The target, a PadR C-terminal domain-containing transcription regulator from Chloroflexota, posed a problem of mixed chemistry. Its largely helical site interleaved greasy methionine, isoleucine and phenylalanine side chains with acidic ones, so a binder had to cover nonpolar surface among charges that are costly to take out of water.

Target sequence: MSAVLGKLKQLEKYVTLTGGTSHDPVLELALGKLVSREAIQLERQKARLQAQLEIFEQQYGMNTDVFYARFEQGELGDKMDFIEWAATCEMVGNLEKQLAALGTEKSDLQ

Starting 64-residue minibinder: MASRRRARGGRGYRKEFMALMREIKRQRASPEEIVEIVEEFTREFDDPEQLPRYLSIVFLYVAQ

Computed backbone of the complex, before any changes:
């Protein structure tokens, strides 16, 4: 993993130098598969964490958005479940940011 | 023998643990550093039996 960013920078330089169009459909396909594979893994992780959020919601009879607001305001006691629930909420948010980065074709990062 | 959590005034240990966990992730702390940091945190609570659960949460959190 430590070498991944270096390889991506090498590919960026290569594509920039070659002008980038119609040259290499194999490279485009391979990069697309890499991005798709990563997105699939992130979606699986997100689905598992969302299922855990649903379990907490059923257990406590409270929507996660309401829970998180109360947790941040200190309205809830010091219970380990609440720490885990809040951490899970943040992990889902981070996965959503990562998924957006992988699918940025229509977003701000053209 | 006042609890350190109560000495922090209107801030419960929940927010302190969340901030600690975010910092552990940002630093990219090693597994050994994570254990040391979380052990020290649980000593400040009167709650050593929760250590495995805290560790599980932190390791999962840094992986996301």
């Amino acid at each position: 993993m430590s070498a991944v960013l270096g390889k991506l920078k090498q590919l960026e330089k290569y594509v920039t130098l070659t002008g980038g169009t119609s040259h290499d459909p194999v490279l485009e396909l391979a990069l697309g598969k890499l991005v798709s594979r990563e997105a699939i893994q992130l979606e699986r992780q997100k689905a598992r964490l969302q299922a855990q959020l649903e379990i907490f919601e059923q257990q406590y009879g409270m929507n996660t958005d309401v829970f998180y607001a109360r947790f941040e305001q200190g309205e809830l006691g010091d219970k380990m479940d609440f720490i885990e629930w809040a951490a899970t909420c943040e992990m889902v948010g981070n996965l959503e940011k990562q998924l957006a980065a992988l699918g940025t074709e229509k977003s701000d990062l053209q | 023998m006042a609890s350190r959590r109560r000495a922090r005034g209107g801030r419960g240990y929940r927010k302190e643990f969340m901030a600690l966990m975010r910092e552990i992730k940002r630093q990219r702390a090693s597994p050994e550093e994570i254990v040391e940091i979380v052990e020290e945190f649980t000593r400040e609570f009167d709650d050593p039996e929760q250590l495995p659960r805290y560790l599980s949460i932190v390791f999962l959190y840094v992986a996301q």

Every structure and binding change here came from a computational model, not from measurement.

## Variant 1: R53->Y

Binder R53, in helix 3, lay against target M80 and D81 and formed salt bridges with D81 and E84. With R53->Y, computed binding went down. Tyrosine kept the M80 contact and hydrogen-bonded to E84, but a neutral hydroxyl probably could not replace the charge pairing.

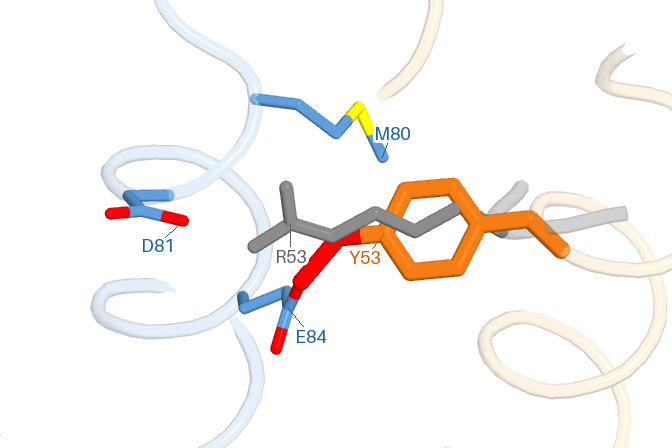
R53->Y near target M80, D81 and E84, with the old side chain gray, the new one orange and target residues blue. Each close-up shows one of several predicted models, with close polar atoms joined by dashes; a bond that most other predictions lack is treated as absent in the text.

## Variant 2: K15->Q

K15->Q replaced a helix 1 lysine that engaged both the carboxylate and backbone of target E72. Computed binding held about level. Glutamine only grazed target F71, E72 and G74, suggesting that this salt bridge contributed little. The working design kept lysine.

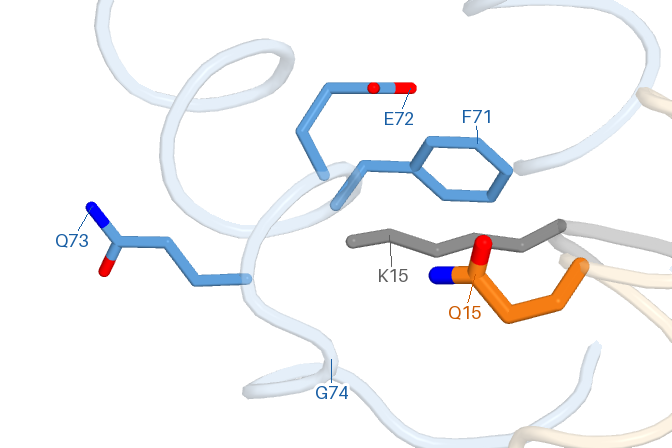
K15->Q beside target F71, E72 and G74.

## Variant 3: R14->E + R53->V + Y54->F

In helix 1, binder R14 touched target F71, D78 and I83 and hydrogen-bonded to the L76 backbone. In helix 3, R53 paired with target D81 and E84, while Y54 covered M80 and I83. Swapping all three sent computed binding far down, and no reliable pose emerged. Removing positive charges and adding an acid likely clashed with this acidic surface, though no swap was isolated.

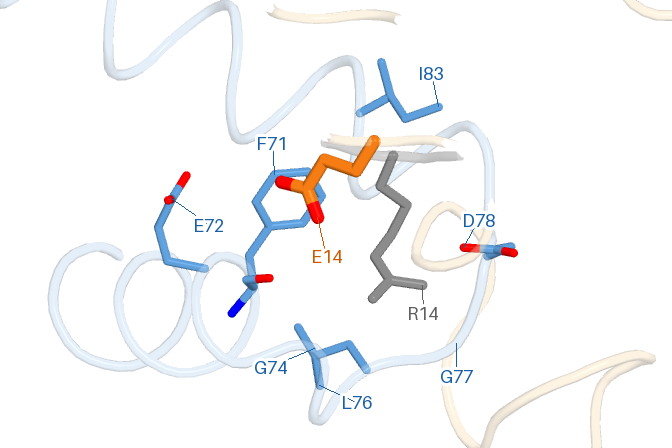
R14->E, overlaid on the earlier pose, near target F71, L76, D78 and I83.

## Variant 4: Q50->N

Q50->N shortened a helix 3 side chain that only brushed target M80. Computed binding went up, and the swap entered the working design. Asparagine settled against M80, perhaps because the shorter amide fitted there more easily.

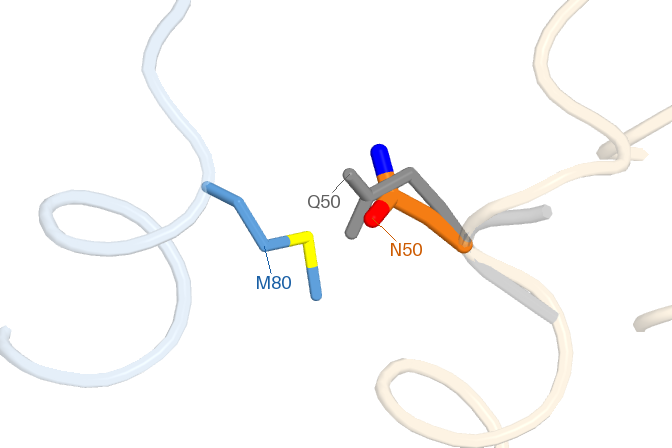
Q50->N next to target M80.

## Variant 5: Q64->N

The binder's terminal Q64 rested on target M91 and made a backbone hydrogen bond to Q98. Q64->N raised computed binding and was carried forward. Asparagine retained M91, hydrogen-bonded to target Q45 and, through its backbone, bonded to N94. The shorter amide may have matched its polar neighbours better.

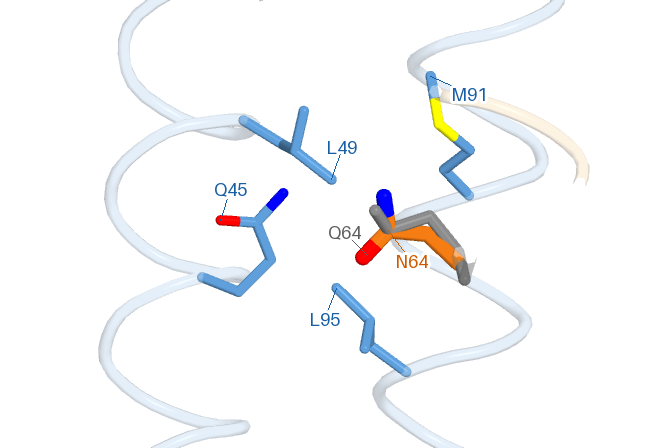
Q64->N among target Q45, L49, M91 and L95.

## Variant 6: L60->R

L60->R put a charge where a helix 3 leucine leaned on target M91. Computed binding scarcely moved, so leucine stayed. Arginine still touched M91, adding a hydrogen bond to target Q52 and a salt bridge to E84. The cost of ordering and dehydrating it may have cancelled those gains.

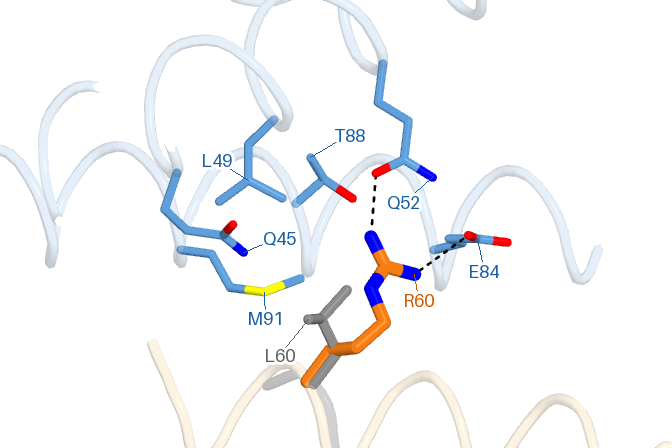
L60->R near target Q52, E84 and M91.

## Variant 7: G12->S

Binder G12, in the loop before helix 1, skimmed target D78. G12->S left computed binding essentially unchanged and was set aside. Serine also only skimmed D78, its hydroxyl apparently finding no useful partner.

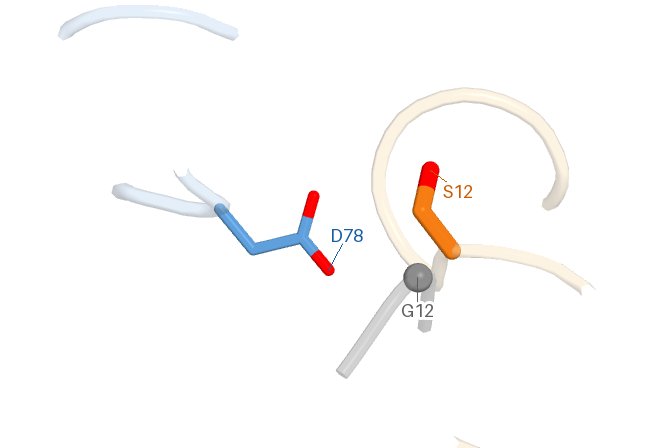
G12->S beside target D78.

## Variant 8: R6->K

R6->K altered a binder loop residue with no lasting target contact. Computed binding stayed about the same, and arginine remained. Lysine was equally unengaged, so keeping the charge away from the interface presumably changed little.

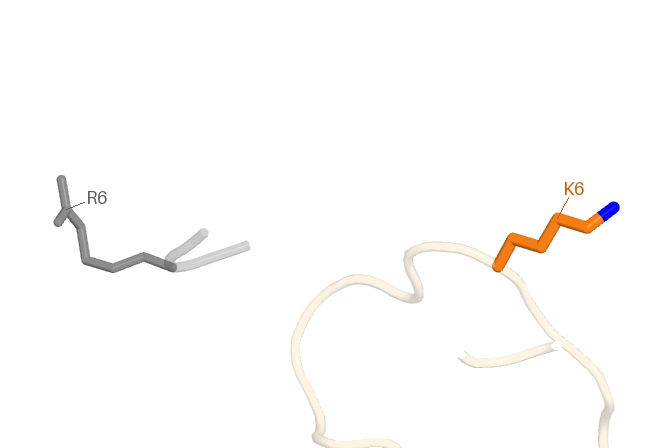
R6->K, with the old binder overlaid on the new pose and no target residue near enough to draw.

## Variant 9: G12->S + Y13->R + L60->A

Binder G12 and Y13, around the start of helix 1, made only glancing contact with target D78, while L60 lay on M91. Computed binding went up, and all three swaps joined the working design. R13 pressed against D78 with a backbone hydrogen bond, A60 still met M91, and binder R14 gained packing and a hydrogen bond at target F71. A positive charge near D78 plausibly helped. Serine alone had been neutral, but the other swaps were not separated.

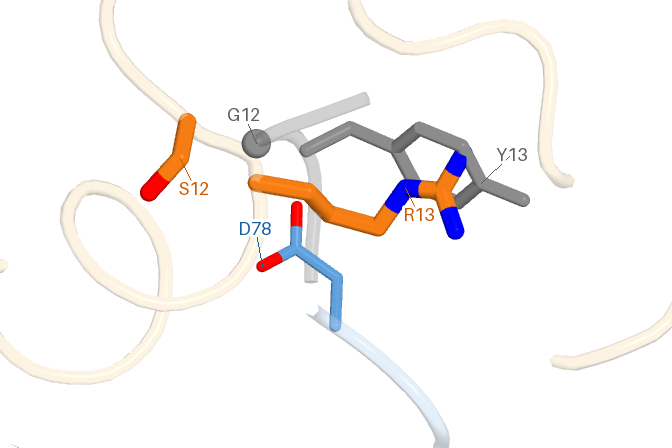
Y13->R and G12->S beside target D78.

## Variant 10: R13->A + M18->Q + N64->Y

Binder R13 held target D78, M18 in helix 1 nestled against F71 and A86, and N64 met target Q45 and M91. Together these swaps lowered computed binding. A13 kept the backbone bond without the packing, Q18 hydrogen-bonded to target E72 and E90 but left A86, and Y64 added contact with L95. The new bonds may not have repaid the lost packing, though the cause was not isolated.

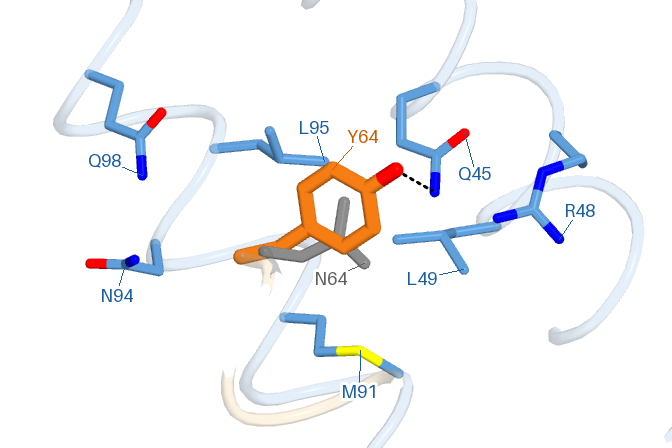
N64->Y among target Q45, M91, N94, L95 and Q98.

## Variant 11: I57->Y

I57->Y enlarged a helix 3 residue lying against target E84. Computed binding fell. Tyrosine reached target M80 and I83 too, but binder M21 lost touch with A87, and R53 stopped packing against D81. The ring may have wedged neighbouring contacts apart.

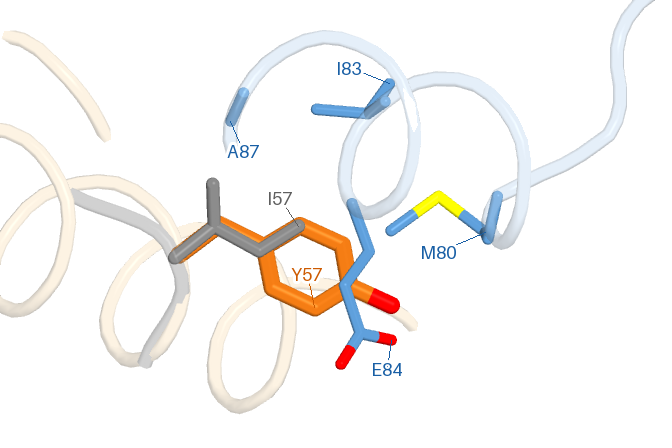
I57->Y facing target M80, I83, E84 and A87.

## Variant 12: R22->F + K25->H + N64->A

In helix 1, binder R22 formed salt bridges with target E72 and E90, and K25 grazed N94. Binder N64 bonded to target Q45. Computed binding was little changed by the swaps, and none was kept. F22 lay against E90, H25 made no stable contact, and A64 met target M91, L95 and Q98, while binder Y61 lost its bond to E90. New packing may have offset the polar losses.

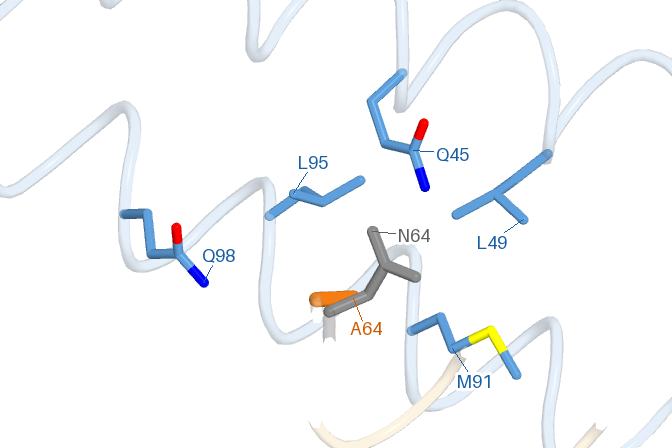
N64->A near target Q45, M91, L95 and Q98.

## Variant 13: M18->L

M18->L put a branched side chain where binder methionine touched target F71 and A86. Computed binding went down. Leucine kept F71 but traded A86 for E90, and the binder lost M21's contact with A87 and R13's backbone bond to D78. Greasiness alone seemed insufficient, with methionine's slender flexibility probably fitting better.

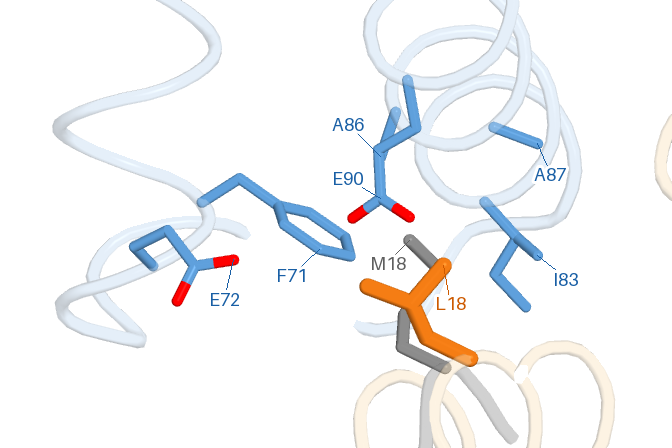
M18->L near target F71, A86, A87 and E90.

## Variant 14: F17->L + R22->N + Y61->V

Binder F17, in helix 1, covered target I83, and R22 paired with E72 and E90. Binder Y61, in helix 3, hydrogen-bonded to E90 and lay on M91. Computed binding dropped steeply with these swaps. L17 hardly reached I83, N22 disengaged, and V61 retained only M91. The shorter side chains probably left both nonpolar surface and acids without partners.

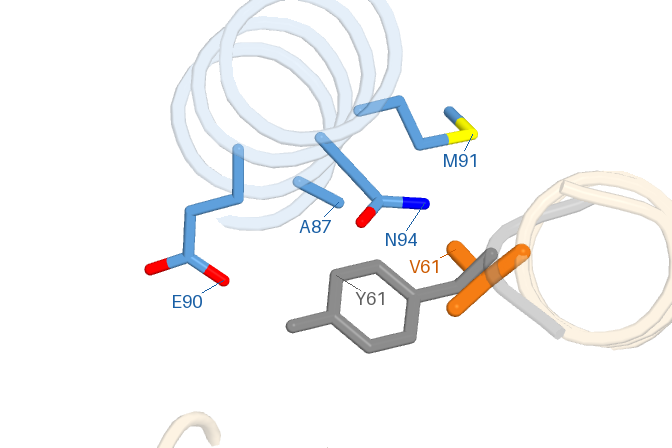
Y61->V beside target E90 and M91.

## Variant 15: R53->Y

R53->Y was now made in the updated working design, where arginine still touched target M80 and bridged D81 and E84. Computed binding went far down. Tyrosine contacted M80 and hydrogen-bonded to E84, but the salt bridges vanished, again suggesting that charge mattered here.

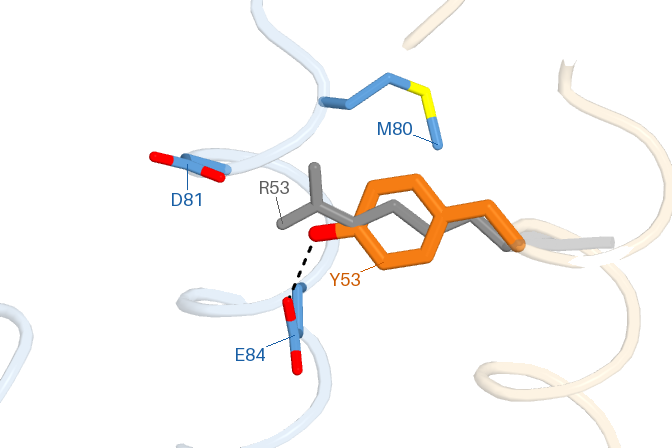
R53->Y against target M80, D81 and E84.

## Variant 16: Q27->E

Q27->E added an acid at a helix 1 position without persistent target contact. Computed binding was effectively flat, and glutamine stayed. Glutamate found no partner either, and probably sat too far from the target's acids for repulsion to matter.

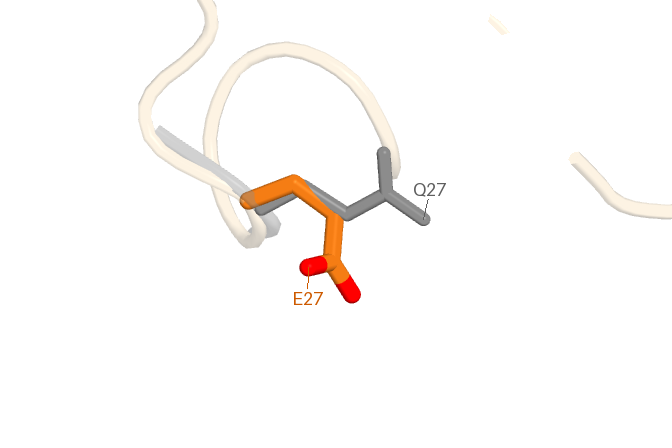
Q27->E, with no target residue close enough to show.

## Variant 17: R13->K + M18->Q + K25->R

Binder R13 engaged target D78, M18 touched F71 and A86, and K25 brushed N94. The swaps brought a large fall in computed binding. K13 kept D78 and added I83, and R25 remained marginal. Q18 exchanged its packing for hydrogen bonds to target E72 and E90, while binder R22 lost its E72 salt bridge. Polarity at position 18 was a plausible but unisolated cause.

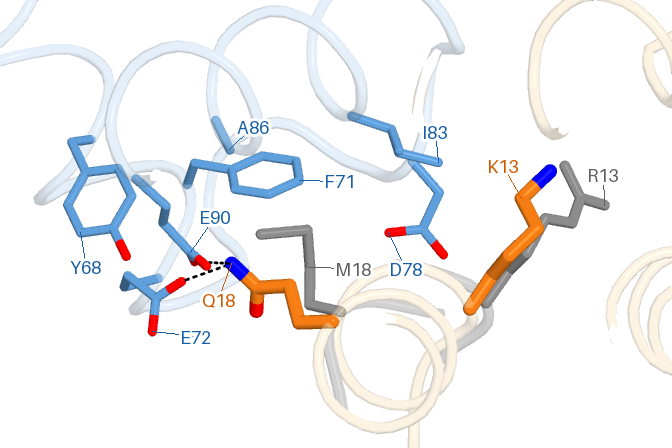
M18->Q and R13->K near target F71, E72, D78 and E90.

## Variant 18: F17->L + M21->N + Y54->F

Binder F17, M21 and Y54 rested on target I83, A87 and M80, respectively. With all three swapped, computed binding went down sharply. The binder could not be placed with confidence, so no contacts explained the result. Disturbed packing along both helices was one possibility.

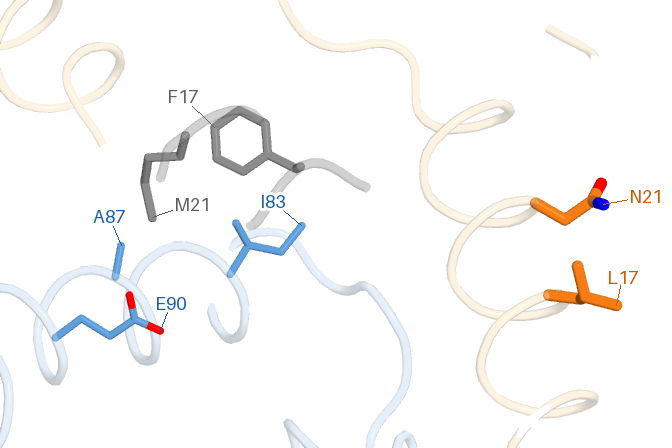
M21->N and F17->L, overlaid on the earlier pose, near target I83, A87 and E90.

## Variant 19: R22->A + Y54->Q + Y61->W

Binder R22 bridged target E72 and E90, Y54 touched M80, and Y61 engaged E90 and M91. These swaps drove computed binding far down. Q54 still met M80, but A22 lost contact and W61 only skirted its neighbours. Leaving E90 without its salt bridge and hydrogen bond may have contributed, though variant 12 had tolerated that, so poorer packing likely mattered too.

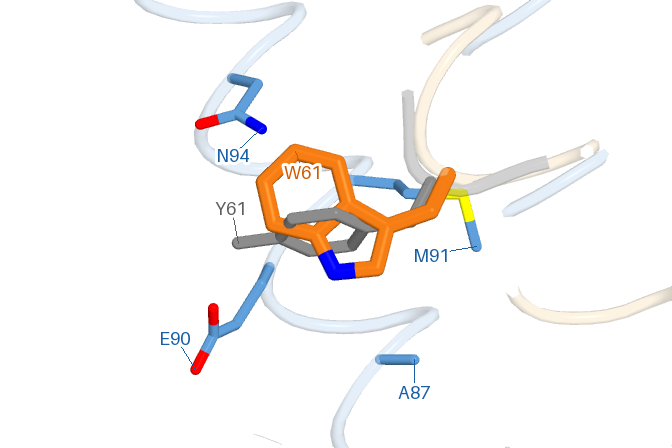
Y61->W near target A87, E90, M91 and N94.

## The final design

The best design was variant 9, carrying G12->S + Y13->R + Q50->N + L60->A + Q64->N. Its computed binding stood far above that of the start, and its interface was predicted with confidence.

Final sequence: MASRRRARGGRSRRKEFMALMREIKRQRASPEEIVEIVEEFTREFDDPENLPRYLSIVFAYVAN

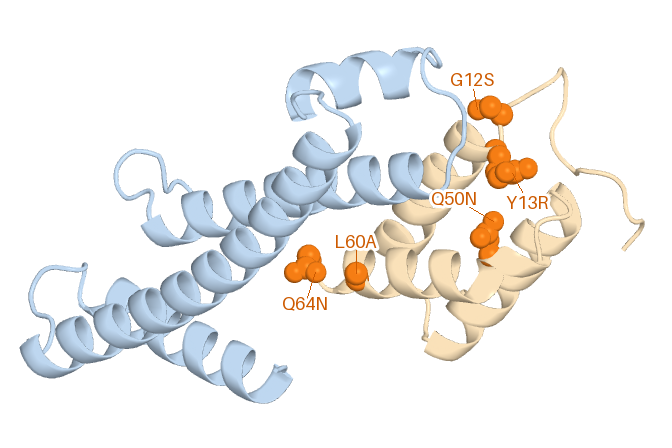
The final complex, with the target pale blue, the binder pale orange and side chains changed from the start as orange spheres.

## What this target wants

The predictions favored a nonpolar centre on binder helices 1 and 3, bordered by positive charge. Single swaps gave the clearest preferences: arginine at 53 for target D81 and E84, flexible methionine at 18 for F71 and A86, isoleucine over a bulky ring at 57, and short amides at 50 and 64.

Combined swaps suggested, less directly, keeping binder R13 and R14 near target D78, F17 on I83, M21 on A87, Y54 on M80, and Y61 across E90 and M91. Binder R22 paired with nearby acids but could be replaced by phenylalanine in one combination. Position 60 accepted small or long side chains, and the swaps tried alone at 6, 12, 15 and 27 mattered little.

The predictions disfavored losing the charge at 53, branching at 18, and combinations that shrank the central side chains, made them polar or put an acid at 14. Extra hydrogen bonds did not reliably raise computed binding, particularly when they came at the expense of packing.